User: The target is a transferase from Micrococcales: MVRKAGRVEFEDDSGRVVRYDRHPNGGGLVSPRAVVDPDASIAPTAYVEEGAHVGRRTTVGEGSWVDQGVSVGVGVRVGGNVHLGPGTWVGDHARIGSRAKVGAGVVVEPGAHVGPDTLVPDGALVTGGRDARTAGRRDAA

The starting binder is a nanobody: QLQLVESGGGLVQAGGSLRLSCTASGSTLSMGWFRQGPGKEREFVAVINVIGGSTYYVDSVKGRFTISRDNAKNTLYLQMNSLKSEDTAVYYCAAPYNGPSSSLYWGKGTRVTVSS

A model of the two together, with the target as the first chain:
Amino acid sequence: MVRKAGRVEFEDDSGRVVRYDRHPNGGGLVSPRAVVDPDASIAPTAYVEEGAHVGRRTTVGEGSWVDQGVSVGVGVRVGGNVHLGPGTWVGDHARIGSRAKVGAGVVVEPGAHVGPDTLVPDGALVTGGRDARTAGRRDAA
Amino acid sequence: QLQLVESGGGLVQAGGSLRLSCTASGSTLSMGWFRQGPGKEREFVAVINVIGGSTYYVDSVKGRFTISRDNAKNTLYLQMNSLKSEDTAVYYCAAPYNGPSSSLYWGKGTRVTVSS
């Protein structure tokens, strides 16, 4: 008898076996140790790592990677092929453009925009509101 | 509205230790420490996920700093050992508030000065 498991396993870069469950909304891969709201949409090829949180009505596009301990708020739009680095916080209603590479420990304020193809360095603060800059503080590093 | 109150900063000699505390007025899903050194932008130090207890640290403090939380007291700690002059900064407690109207909340900061 073959059992259909919702669990998927991979070997990570250090040789550890990493386990995921398929998220019911969108079919994306979610660590059993992540907390993802059922009303968040996780695309089938996206990954959500252990310790991450993803709020309701948030969408995570194909190929995107929500790394360890990332907190994503309510109503966030994460594009395709985005990396949210470990420990990053993304405030409510922020928008993260496709192929953005967001570093570790970044804070994206509510409503802030990170443009497509943008590199946001570790520890950056991306401010929200109408004056927010999406290019990782625009060469401020 | 979430309030975060830091304490425990002070003057300490290089090689010494300090323990910072941050009390939150309500529940959060994660909490973290950031710091701003003289003339520098605010930077990430450490974060803890309240559920599961996983942690992440900036490389420059790994092995020296330990983040922890007392869930019953809504209190975040940062144990800082083997302090260096480069650790001199105002340390801020921060949290995302995961309610219907989420915001990023910051404490007022606590000053740590490491003398050589």

Where is the site?

Advisor: It spans target loops that include Glu50 to His53, Ser71 to Gly73, Trp89 to Asp92 and Val107 to Pro110. The starting nanobody has no reliable placement on the target. Numbering is sequential along each chain, with no antibody scheme. All structures and outcomes here are computed predictions about the interface, not measurements.

User: Is isoleucine in place of binder Gly52 tolerated without loss of affinity?

Advisor: Yes, and predicted affinity even improves. The nanobody now adopts a definite pose, with Ile52 against target Glu50 and Gln68, probably supplying contact surface that glycine lacks. This mutant becomes the parent, the best design so far.

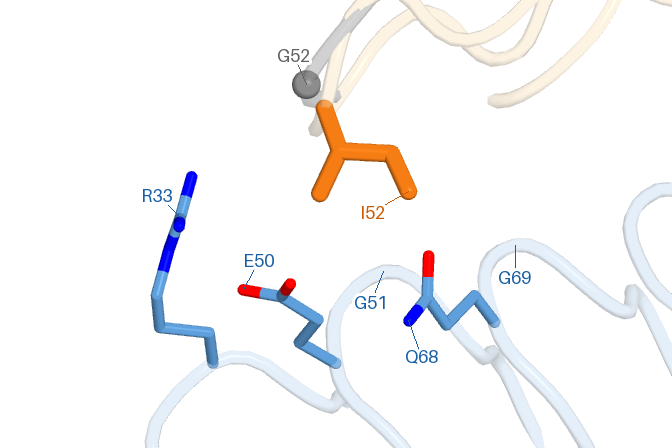
Isoleucine in place of Gly52 near target Glu50 and Gln68, with the old binder overlaid on the new pose (old residue gray, new orange, target blue). In every panel, a dashed line is a polar contact in that particular model; the text counts only contacts that most of the models share.

User: Say whether serine in place of Ile52, with valine in place of Leu104, raises binding.

Advisor: It doesn't; predicted binding falls, and the pose becomes uncertain. In the parent, Ile52 meets target Glu50 and Gln68, while Leu104 meets target Trp89 and Pro110. Both substitutions remove nonpolar surface, so either could be responsible.

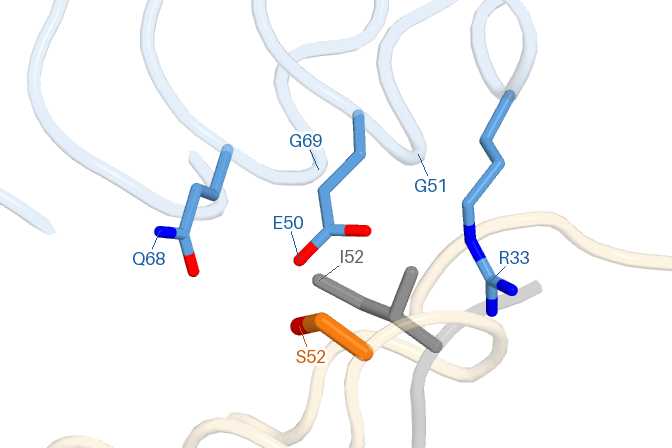
Serine in place of Ile52, with target Arg33, Glu50 and Gln68.

User: Does tyrosine in place of Asn49 favour binding or disfavour it?

Advisor: It strongly disfavours it in the prediction. Asn49 hydrogen-bonds to the backbone of target Gly51 and Gly69, and the mutant has no dependable pose. A bulky ring probably cannot fit where the small amide does.

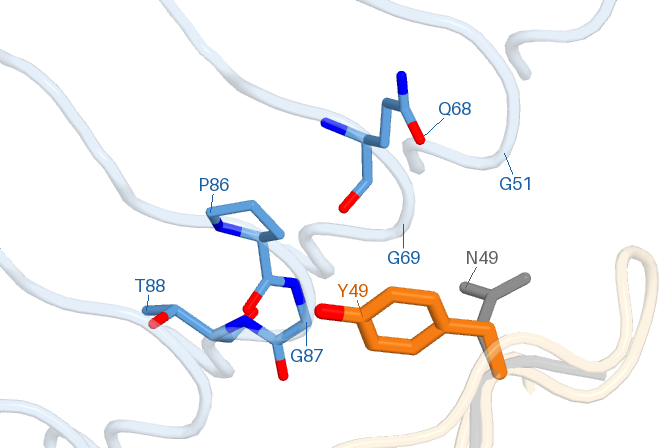
Tyrosine in place of Asn49, overlaid on the parent's pose beside target Gly51 and Gly69.

User: Report the expected outcome of phenylalanine in place of Pro96.

Advisor: Binding is likely much improved. Proline touches target Ser71 and Trp89; phenylalanine also reaches Val72, Gly73 and Val90, suggesting that its ring fills available space. The pose shifts: binder Ser103 gains a hydrogen bond to the target's Asp92 backbone, Leu104 meets target Val107, and Tyr56 leaves target Pro86. This mutant is the new parent.

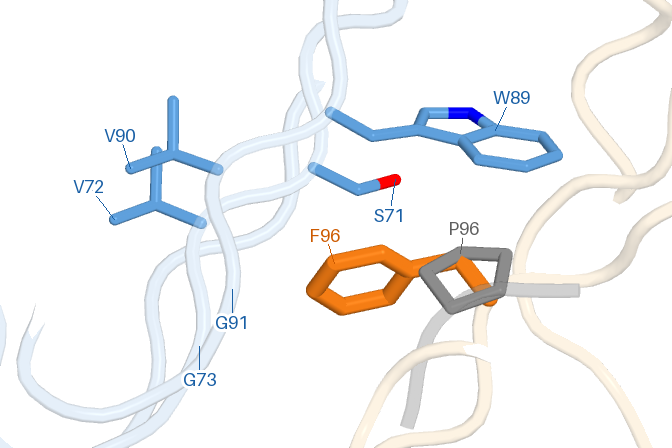
Phenylalanine in place of Pro96, with target Ser71 to Gly73, Trp89 and Val90.

User: Is aspartate in place of Asn98 tolerated?

Advisor: Yes, with predicted affinity about unchanged. Asn98 rests against target His53 and hydrogen-bonds to it, whereas aspartate only grazes it, so that bond seems to contribute little. The parent stays.

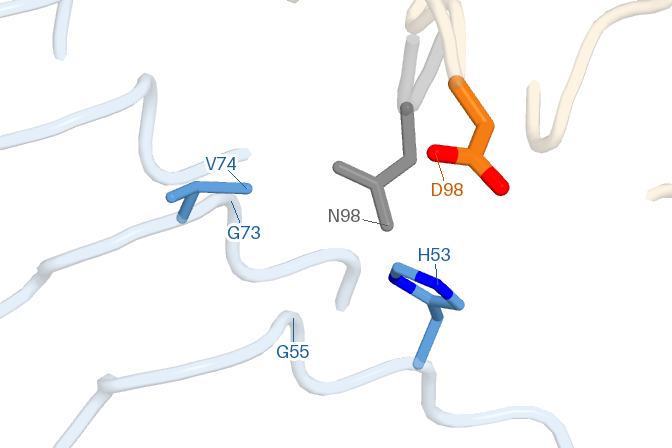
Aspartate in place of Asn98, near target His53.

User: Say whether asparagine in place of Ser103 raises binding.

Advisor: It doesn't; modelled binding is flat. Asparagine keeps the bond to the target's Asp92 backbone, adds one to its side chain, and lies against Gly91 and Asp92. The cost of taking polar groups out of water may offset these gains. Ser103 is retained.

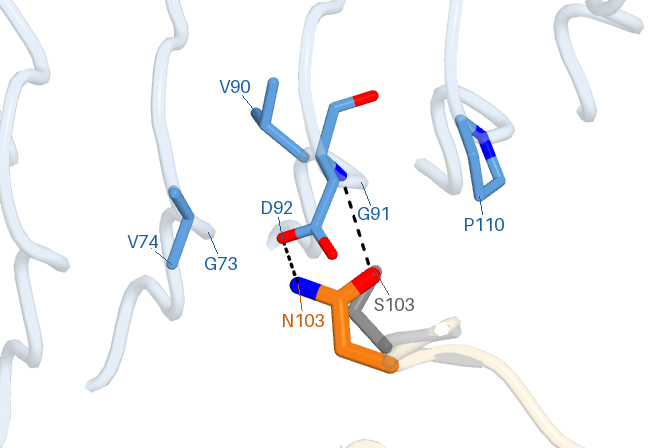
Asparagine in place of Ser103, with target Gly91 and Asp92.

User: Does tryptophan in place of Val47 favour binding or disfavour it?

Advisor: It is predicted to disfavour it heavily. Tryptophan keeps valine's contact with target Trp89 and adds Gly87, while binder Tyr56 regains target Pro86. However, binder Ser30 loses its hydrogen bond to Trp89, and Asn49 no longer nestles against target Gly51 and Gly69. The extra bulk may displace these neighbours.

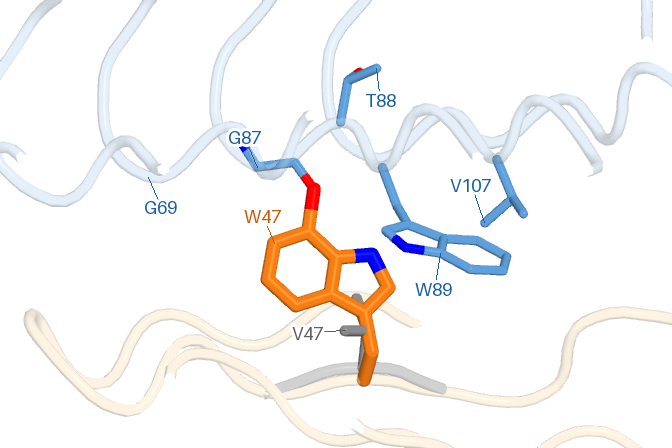
Tryptophan in place of Val47 near target Gly87 and Trp89, with the old binder overlaid on the new pose.

User: What is expected from tryptophan in place of Phe96?

Advisor: Binding is likely much weaker than the parent's. The larger ring keeps phenylalanine's contacts and adds target Gly91, but binder Ser103 loses its bond to target Asp92, and Leu104 parts from target Val107. Tryptophan may be too large to let the adjoining loop settle.

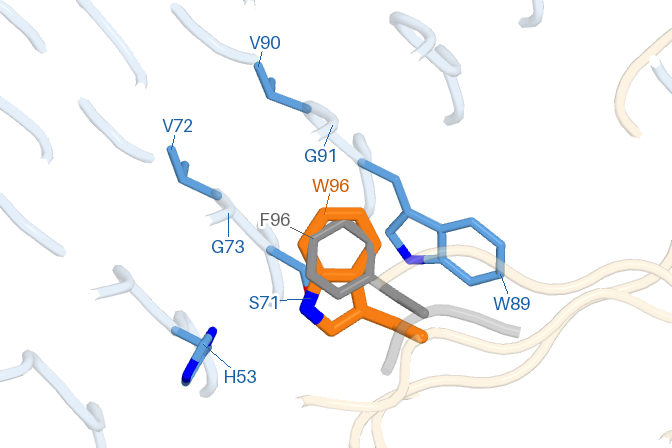
Tryptophan in place of Phe96, with target Ser71, Trp89 and Gly91.

User: Are leucines in place of both Gly32 and Phe96 tolerated?

Advisor: No, predicted affinity drops sharply, and no trustworthy pose remains. Gly32 only brushes target Trp89, so leucine might crowd that spot, while replacing Phe96 removes the ring spanning target Ser71 to Gly73, Trp89 and Val90. This mutant cannot separate the effects.

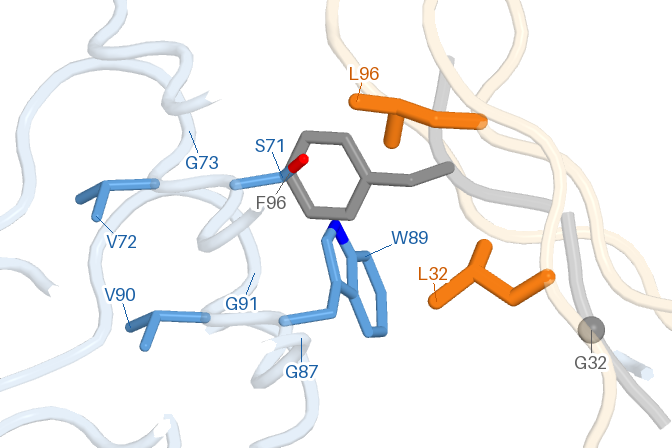
Leucines in place of Gly32 and Phe96, with target Ser71, Gly87 and Trp89.

User: Say whether tyrosine in place of Ser101, with isoleucine in place of Leu104, raises binding.

Advisor: It does, according to the prediction. Ser101 hardly reaches target Asp92, and tyrosine finds no lasting partner. Ile104 keeps target Trp89 and Val107 but gives up Glu109 and Pro110, while binder Trp106 gains target Leu125. That new nonpolar contact may help, though neither substitution can be credited alone. Both pass into the new parent.

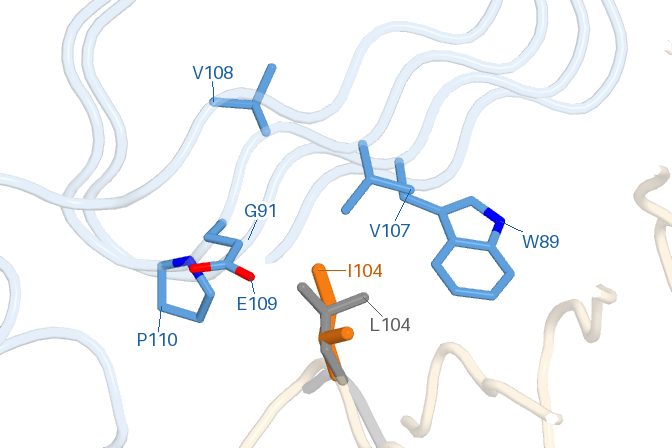
Isoleucine in place of Leu104, with target Trp89, Val107, Glu109 and Pro110.

User: Does leucine in place of Phe96, by itself, favour binding or disfavour it?

Advisor: It greatly disfavours computed binding. Leucine retains target Ser71 and Trp89 but misses Val72 and Gly73. As the pose shifts, binder Tyr56 and Trp106 gain contacts, but Asn49 and Ile51 lose some, and Ser103 loses its hydrogen bond. A branched side chain apparently cannot stand in for the flat ring.

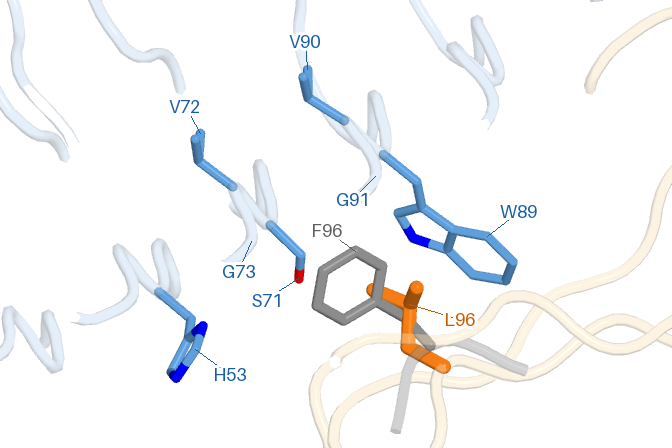
Leucine in place of Phe96, with target Ser71 to Gly73 and Trp89.

User: Report the expected outcome of arginine in place of Tyr56.

Advisor: Binding is likely comparable to the parent's. Arginine keeps target Ala104 and adds Pro86 but loses tyrosine's hydrogen bond to Asp122. Elsewhere, binder Arg42 meets target Leu125. The changes may cancel out, and Tyr56 stays.

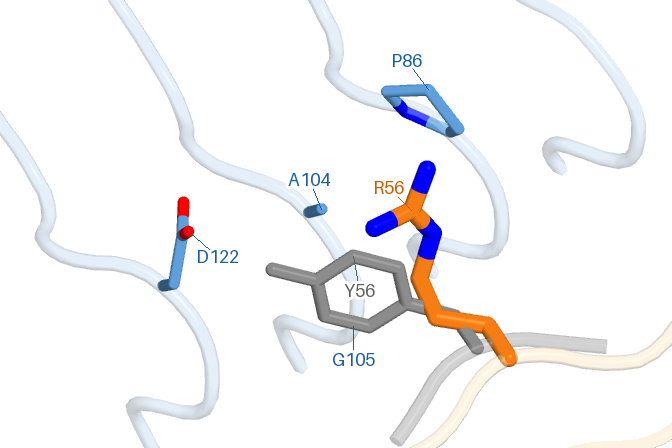
Arginine in place of Tyr56, with target Pro86, Ala104 and Asp122.

User: Is tyrosine in place of Phe96, with tryptophan in place of Pro100, tolerated?

Advisor: No, affinity is predicted to fall. Tyr96 hydrogen-bonds to the backbone of target Gly73 and Val90 but loses the snug fit against Val72 and Gly73. Pro100 skims target Ala140, whereas Trp100 bonds through its backbone to target Arg56. Binder Trp106 also leaves target Leu125. The new bonds seem not to repay the lost packing, but either substitution could be the cause.

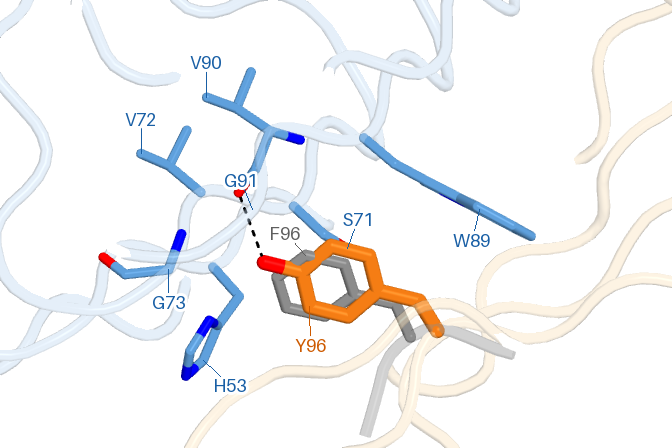
Tyrosine in place of Phe96, with target Gly73, Trp89 and Val90.

User: Say whether threonine in place of Ser30, with glycine in place of Ser102, raises binding.

Advisor: It doesn't; modelled binding is far lower. Threonine, like serine, touches and hydrogen-bonds to target Trp89, and position 102 stays at the fringe of target Asp92. Binder Trp106 loses target Leu125, but the contacts don't explain so large a drop.

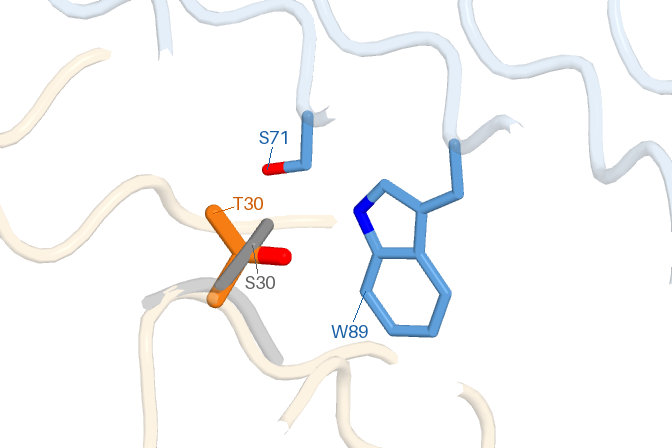
Threonine in place of Ser30, with target Ser71 and Trp89.

User: Does methionine in place of Ser103 favour binding or disfavour it?

Advisor: It is expected to disfavour it. Methionine loses the bond to the target's Asp92 backbone and makes no stable contact. Binder Tyr56, Pro100 and Ser102 gain interactions, while Trp106 leaves target Leu125. Since asparagine is tolerated here, a small hydrogen-bonding side chain seems preferred.

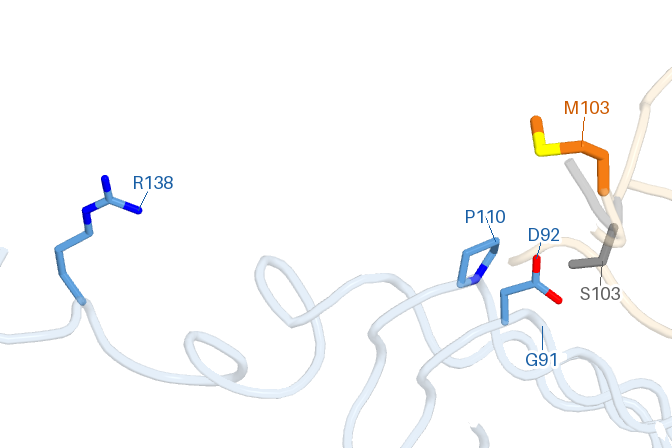
Methionine in place of Ser103, with target Gly91 and Asp92.

User: Which design is best overall?

Advisor: The parent carrying Ile52, Phe96, Tyr101 and Ile104. It has a confidently modelled interface and is predicted to bind far better than the start: QLQLVESGGGLVQAGGSLRLSCTASGSTLSMGWFRQGPGKEREFVAVINVIIGSTYYVDSVKGRFTISRDNAKNTLYLQMNSLKSEDTAVYYCAAFYNGPYSSIYWGKGTRVTVSS

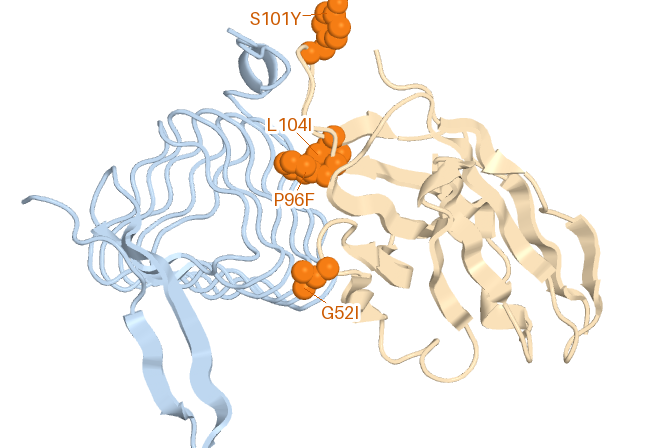
The final complex, with the target pale blue, the binder pale orange and the substituted side chains as orange spheres.

User: What does this target want from a binder?

Advisor: The predictions favour a close fit around target Trp89, formed by binder Phe96, Val47, Ala94 and Ile104, with a hydrogen bond from Ser30. Position 96 does best with phenylalanine. Farther out, they favour nonpolar bulk at 52, and possibly Trp106 against target Leu125. Small polar side chains at 49 and 103 suit the target's exposed backbone, while positions 56 and 98 show some latitude.

They argue against large rings at 47 or 49, leucine or tryptophan at 96, and methionine at 103. Added contacts or hydrogen bonds are no guarantee of better predicted binding, especially when existing packing is lost.